# Fitting a nanobody to a DUF2442 domain

How does a binder cover exposed aromatic and aliphatic side chains while also satisfying the acidic groups among them? That is the problem posed by this site on a bacterial DUF2442 domain-containing protein. All structures and changes in binding described here come from computation, not measurement.

Target sequence: MIYVTKVQVVGPNSLLLTYNDGLVKPVNLRRMLWGEIFEHLRDLDYFAQVQLNEWTVYWPNGADFAPEFLYQMEPEPSPLVKA

Starting nanobody: EVQLVESGGRLVRTGGSLRLSCAASGFIFIIKVMGWFRQAPGKEREVVAAIFTIDGSTTHASFVKGRFTISRDNAKNTVYLQMNSLKPEDTAVYYCAAARYTGGLGPEFYDYWGQGTQVTVSS

Predicted starting complex, target first:
Amino acid sequence: MIYVTKVQVVGPNSLLLTYNDGLVKPVNLRRMLWGEIFEHLRDLDYFAQVQLNEWTVYWPNGADFAPEFLYQMEPEPSPLVKA
Amino acid sequence: EVQLVESGGRLVRTGGSLRLSCAASGFIFIIKVMGWFRQAPGKEREVVAAIFTIDGSTTHASFVKGRFTISRDNAKNTVYLQMNSLKPEDTAVYYCAAARYTGGLGPEFYDYWGQGTQVTVSS
Repeated sequence: MIYVTKVQVVGPNSLLLTYNDGLVKPVNLRRMLWGEIFEHLRDLDYFAQVQLNEWTVYWPNGADFAPEFLYQMEPEPSPLVKA
Repeated sequence: EVQLVESGGRLVRTGGSLRLSCAASGFIFIIKVMGWFRQAPGKEREVVAAIFTIDGSTTHASFVKGRFTISRDNAKNTVYLQMNSLKPEDTAVYYCAAARYTGGLGPEFYDYWGQGTQVTVSS
């Protein structure tokens, strides 16, 4: 069973997530903000209010994502790839 | 454990209306989203509409614009899809689905599924 153990905001709609198996991966959620409940997350100040429960990240209005989904996302491309 | 049972699918003529129902039972307190999907012959399963239990807000796919409406009866733990101005291209198996998390619209985000109900729209 996979769950998120640490979260850090690392950019607009981007989180660095740590999982219970030790994986650390940056993910960009911009394309996953579907529906009215997610509209506030497009605002950086609101996005930065992300919190962690015993399973995953969530925001004050109840928006969240399945930890397994976050785990399977492709990592956000690093700007350093273009060195 | 969550069980979803759809009903209401049948044959209707072009321009007709139909209301689908989905009754949820079991451990329903873990459900944050309920939705309707459809799968036409030769196509992938696609989201039609979703309703969020937290605030009752809804989302509808653009292809149903104004013709279909999702709603929920909280007292009965039942979700409905009101389908108006039906077209032959709406012919599909319609599935009720439920999710433990709010993020994502595709079928991979939904944890529980009904058996499906056939809607056929004739010319």

Residues are numbered sequentially along each chain, not by an antibody scheme. Each step alters the parent sequence, meaning the best design so far.

## CDR3 and its neighbours around target Asp64

Problem: Does I54L+G103Y+L105I give the target a stronger partner? Binder Ile54 grazes target Asn61 and Gly62, Gly103 shares a backbone hydrogen bond with target Asp64, and Leu105 rests on target Trp34.

Solution: No, a far weaker one is predicted, with no reliable placement. Tyrosine may crowd the backbone pairing, though the three effects cannot be separated.

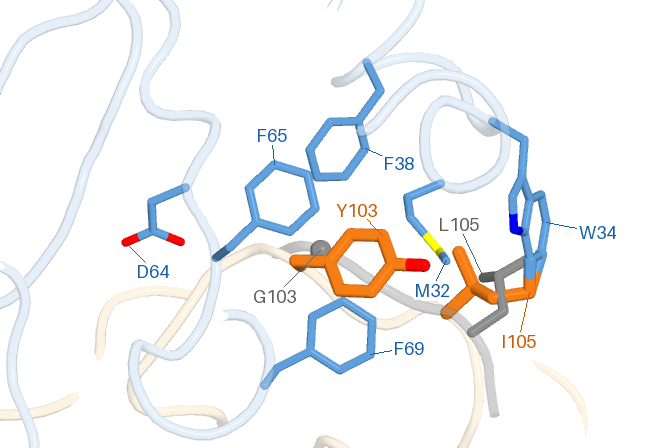
G103Y+L105I near target Trp34, Asp64 and Phe65, with old side chains gray, new ones orange and target residues blue. Each close-up shows one of several predicted models, with close polar atoms joined by dashes; the description keeps to bonds found in a majority of the models.

Problem: Does the I54V+T102F+G104F variant hold on more tightly? Binder Thr102 touches target Ile37 and Phe38 and hydrogen-bonds to Asp64, while binder Ile54 and Gly104 only brush the surface.

Solution: Seemingly not; its modelled grip loosens greatly, leaving no dependable structure. One possible cause is that phenylalanine cannot replace threonine's hydroxyl.

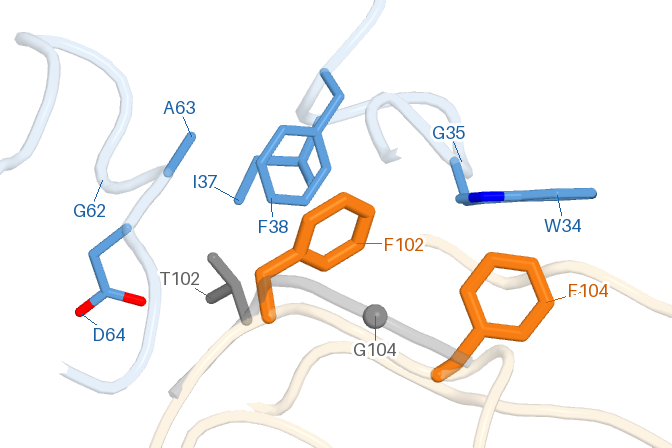
T102F+G104F overlaid on the earlier pose, near target Ile37, Phe38 and Asp64.

Problem: Is T59R+G103R+L105F harmful or helpful to the complex? Binder Thr59 skims target Gly35 and Glu36, while Gly103 and Leu105 meet target Asp64 and Trp34, respectively.

Solution: Very harmful, by prediction, and no clear binding mode emerges. Both replacements of Gly103 so far suggest little room there, but each comes with other substitutions.

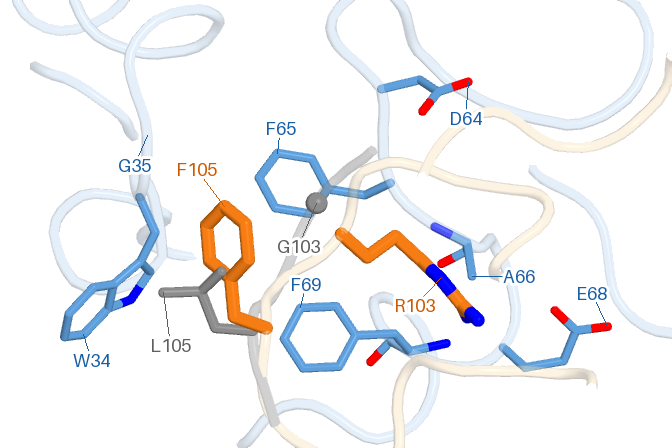
G103R+L105F overlaid on the earlier pose, near target Trp34, Asp64 and Phe69.

Problem: Does Y101R render the binder less effective? Its Tyr101 lies against target Thr56 and the stretch from Asp64 to Pro67.

Solution: Yes, far less effective in the model, which cannot place it convincingly. Despite the nearby acid, this patch appears to prefer a ring to a flexible cation.

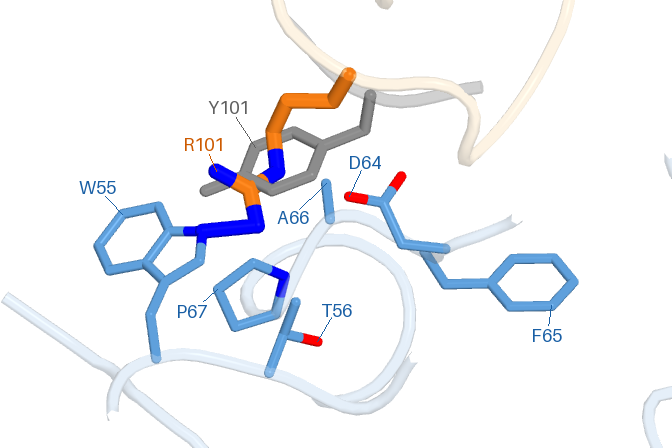
Y101R beside target Thr56, Asp64 and Pro67.

Problem: Does T102H gain or lose affinity? Binder Thr102 nestles against target Ile37 and Phe38 while hydrogen-bonding to Asp64.

Solution: It loses much of its predicted affinity, and its position becomes uncertain. Imidazole probably fits this polar network less easily than compact threonine.

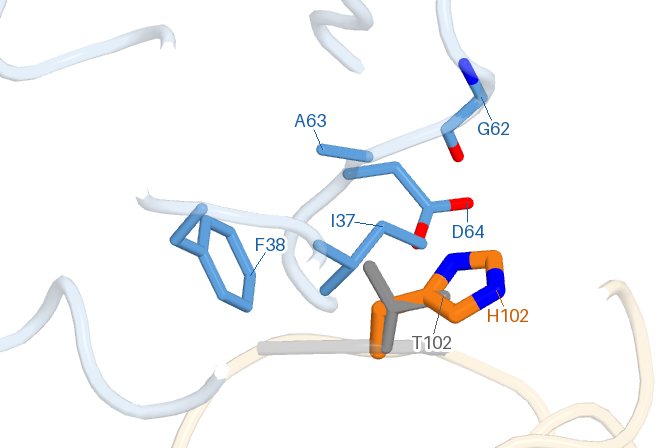
T102H among target Ile37, Phe38 and Asp64.

Problem: Would Y101F, which strips the hydroxyl from the ring covering target Thr56 and Asp64 through Pro67, make the complex more or less stable?

Solution: Less stable, as computed. Phenylalanine touches the same residues, so the contacts do not explain the loss.

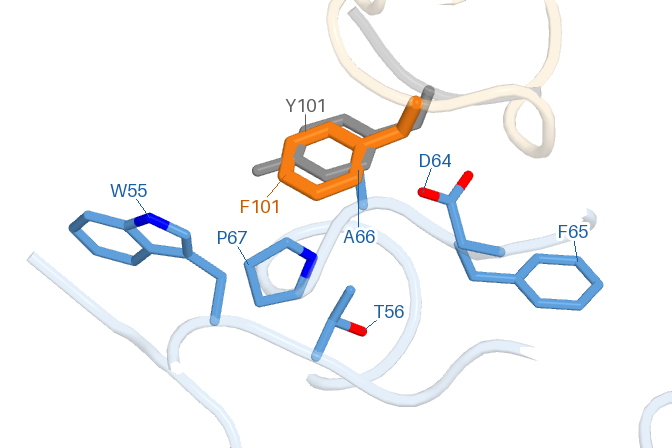
Y101F against target Thr56, Phe65 and Pro67.

Problem: Does K32H make a stronger partner than the parent sequence? Lys32, in CDR1, forms a salt bridge with target Asp64.

Solution: No, a much weaker one is expected, without a trustworthy pose. Shorter and mostly uncharged, histidine presumably cannot sustain the bridge.

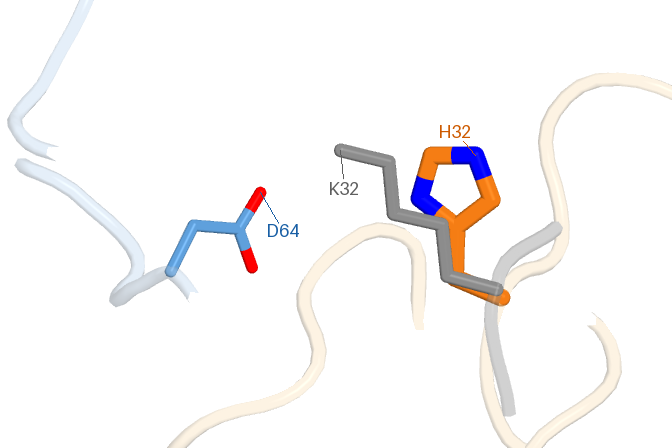
K32H beside target Asp64.

Problem: Does Y101W+T102L tighten the binder's hold? Both original residues contact target Asp64, tyrosine by packing and threonine by hydrogen bonds.

Solution: Seemingly not; the predicted hold is far looser and the arrangement unresolved. Added bulk or the missing hydroxyls could be responsible.

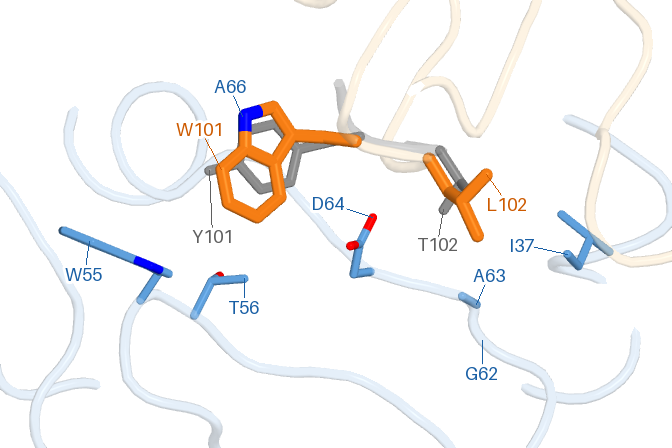
Y101W+T102L near target Ile37, Thr56 and Asp64.

## Around target Trp34 and Phe69

Problem: Is T59R alone harmful or helpful? Thr59, in CDR2, makes only glancing contact with target Gly35 and Glu36.

Solution: Harmful, according to the prediction. Arginine settles against target Trp34 and Gly35, so the added contact leaves the decline unexplained.

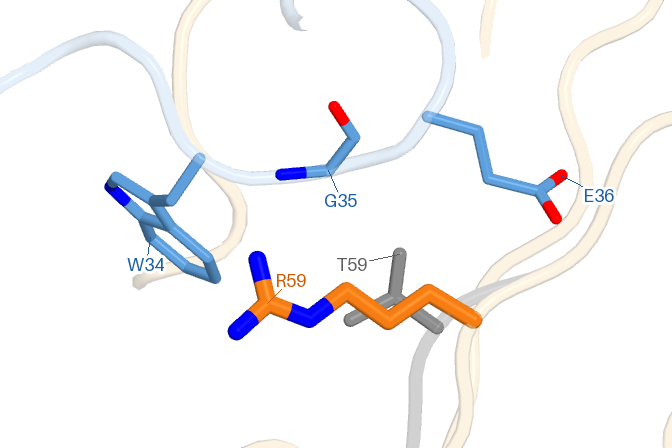
T59R beside target Trp34, Gly35 and Glu36.

Problem: Does G104P make binding less effective? Gly104, in CDR3, lightly brushes target Met32 and Phe65.

Solution: No, modelled binding is more effective, and G104P enters the parent sequence. Proline meets target Phe69, and binder Gly103 adds a backbone hydrogen bond to target Ala66, although Leu105 loses its packing against target Trp34. The ring may both supply nonpolar surface and brace the loop.

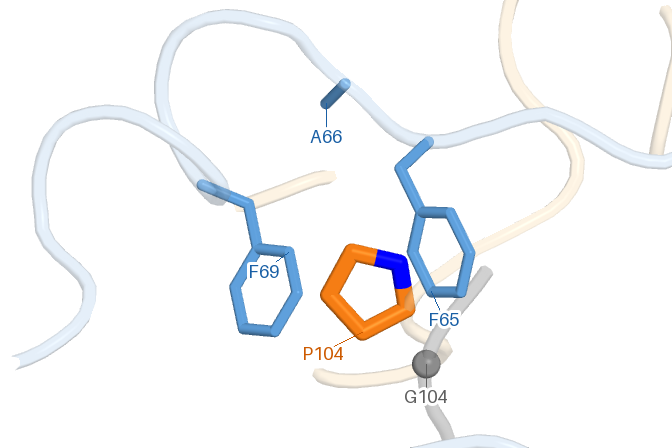
G104P near target Phe65, Ala66 and Phe69.

## CDR2, CDR3 and their margins

Problem: Does F52Y+D55K+T102K gain or lose affinity? Binder Phe52 leans on target Ile37, which binder Asp55 just reaches, and Thr102 hydrogen-bonds to target Asp64.

Solution: Computed affinity falls sharply, and no credible complex results. Lysine at 102 may be too long for threonine's niche, though the other substitutions could contribute.

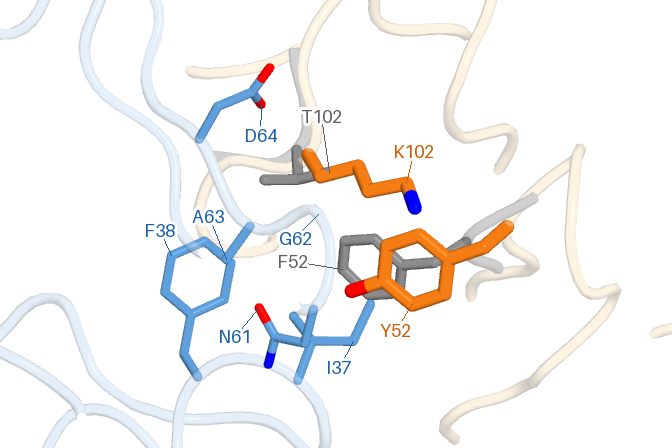
F52Y+T102K near target Ile37, Phe38 and Asp64.

Problem: Would F52I+T59Q+Y101V leave the complex more or less stable? Binder Phe52 contacts target Ile37, Thr59 grazes target Gly35, and Tyr101 covers the patch around target Pro67.

Solution: Far less stable, by prediction, with no settled geometry. Losing Tyr101 is a plausible cause, since both single substitutions there also fare poorly.

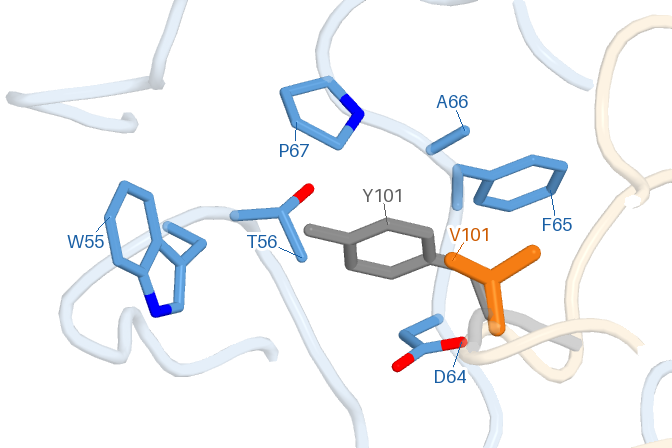
Y101V overlaid on the earlier pose, near target Thr56, Asp64 and Pro67.

Problem: Does V33T+T58S+Y110M give the target a stronger partner? Binder Val33, Thr58 and Tyr110 have no lasting contact with it.

Solution: Yes, a stronger one is predicted, and all three substitutions carry forward. Of the new residues, only Ser58 even grazes the target, at Glu36, while binder Asp55 now presses against target Ile37. The benefit may be indirect and cannot be assigned to one substitution.

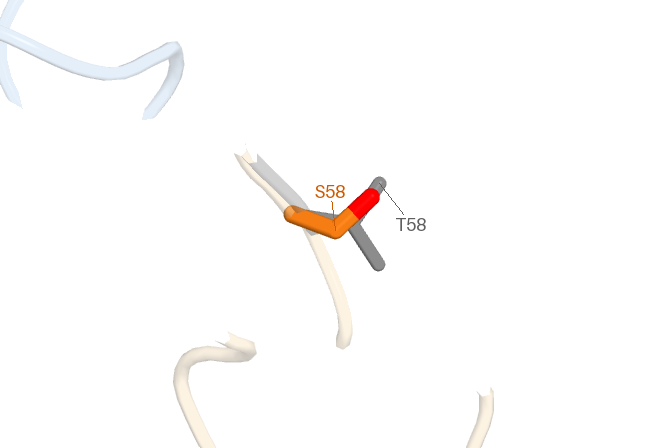
T58S, with no target residue near enough to draw.

Problem: Does the S57R+Y101H+G103F variant grip more tightly? Binder Ser57 touches target Glu36, Tyr101 covers the target's Pro67 patch, and Gly103 pairs with the backbone of target Asp64 and Ala66.

Solution: Seemingly not; its computed grip is far weaker and its placement unreliable. Crowding at 103 and a smaller ring at 101 are both suspects.

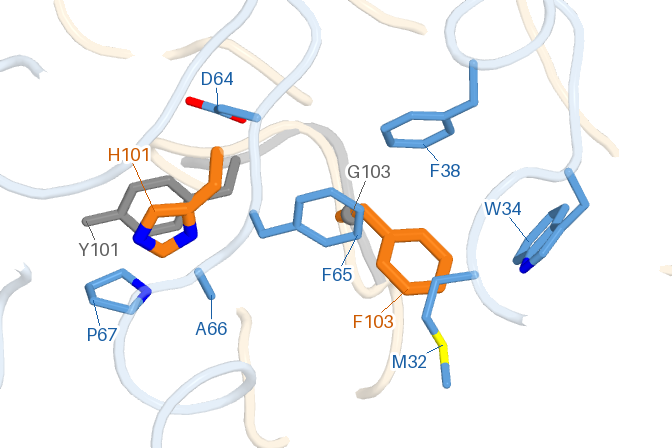
Y101H+G103F near target Asp64, Phe65 and Ala66.

## CDR3 along target Gly62 to Gln72

Problem: Is G106S harmful or helpful? Binder Gly106 makes no persistent target contact.

Solution: Helpful in the model, so it joins the parent sequence. Serine makes no persistent contact either, but binder Phe109 gains packing against target Glu68 while Thr102 loses it against target Ile37. Serine may shift the loop's preferred shape.

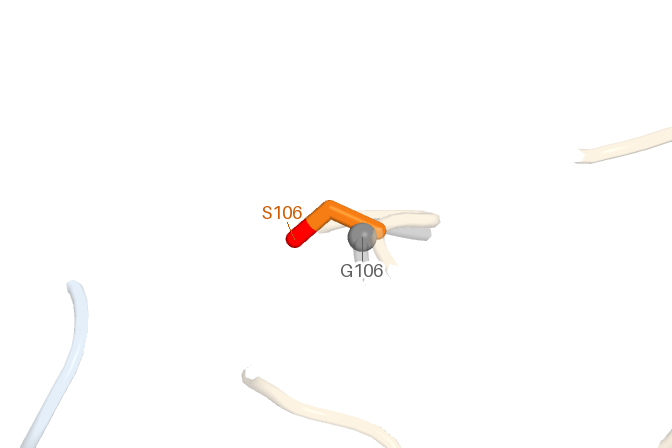
G106S, with no target residue close enough to show.

Problem: Does T102H make this updated parent sequence less effective? Binder Thr102 now touches target Phe38 and Ala63 and still hydrogen-bonds to Asp64.

Solution: Yes, predicted binding is less effective. Histidine reaches target Ile37 and bonds to the Gly62 backbone, but loses the bond to the Asp64 backbone. Binder Lys32 gives up its hydrogen bond to target Gly62 and packing against Asp64, and binder Asp55 slips off target Ile37. The larger ring seems to fit at its neighbours' expense.

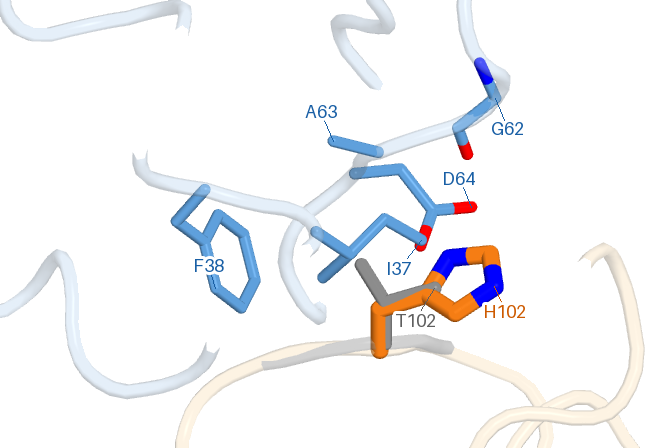
T102H among target Ile37, Gly62 and Asp64.

Problem: Does F109K gain or lose affinity? Binder Phe109 rests on the target helix bearing Glu68, Phe69 and Gln72.

Solution: It loses a great deal of predicted affinity. Lysine touches target Phe69 and hydrogen-bonds to Gln72 but forms no salt bridge with Glu68, and binder Lys32 loses the same contacts as in the previous step. A slender, charged chain probably cannot replace the ring's broad packing.

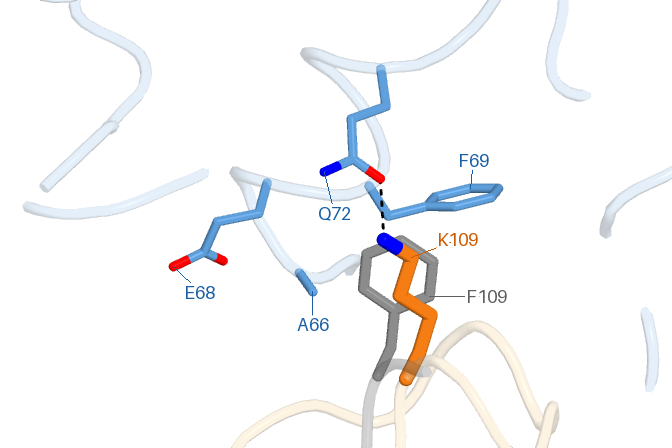
F109K beside target Glu68, Phe69 and Gln72.

## CDR2 against target Glu36 and Ile37

Problem: Would F52I+S58T make the complex more or less stable? Binder Phe52 sits against target Ile37, and Ser58 skims target Glu36.

Solution: More stable, as modelled, and both are kept, restoring the original Thr58. Ile52 retains the contact with target Ile37, while the Thr58 backbone hydrogen-bonds to the backbone and side chain of target Glu36. Binder Val47 and Thr59 gain packing against target Trp34, and Ser57 against target Ile37. Binder Asp55 leaves that isoleucine, and Lys32 loses its bond to target Gly62 and packing against Asp64, though its salt bridge survives. Together, the substitutions may let CDR2 sit closer.

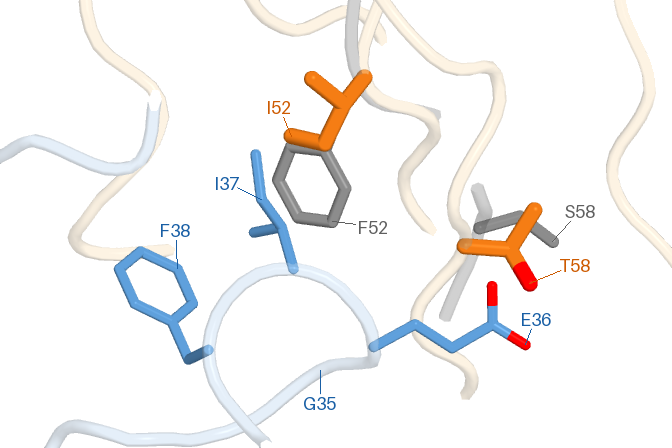
F52I+S58T near target Glu36 and Ile37.

## The whole interface

This last variant is the best overall and is predicted to bind far better than the start. It carries V33T+F52I+G104P+G106S+Y110M.

Final nanobody: EVQLVESGGRLVRTGGSLRLSCAASGFIFIIKTMGWFRQAPGKEREVVAAIITIDGSTTHASFVKGRFTISRDNAKNTVYLQMNSLKPEDTAVYYCAAARYTGPLSPEFMDYWGQGTQVTVSS

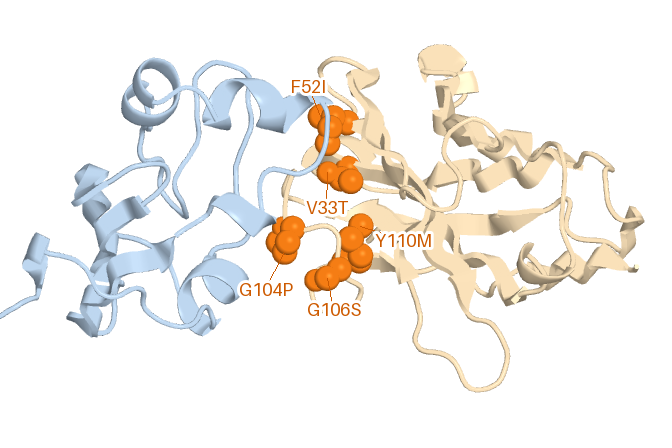
The final complex, with the target pale blue, the binder pale orange and side chains that differ from the start as orange spheres.

The predictions favor a binder that surrounds target Asp64 with a lysine at 32, a compact, hydrogen-bonding threonine at 102 and the backbone of Gly103. Nearby, they favor rings: Tyr101, hydroxyl included, over the target's Pro67 patch, and Pro104 and Phe109 against target Phe69.

In CDR2, they favor a nonpolar residue at 52 against target Ile37 and backbone hydrogen bonds from Thr58 to target Glu36. Binder Val47, Thr59 and Leu105 complete the interface around target Trp34.

The predictions discourage enlarging residue 102, swapping aromatic contacts for positive charges merely because acids lie nearby and, less certainly, placing bulk at 103.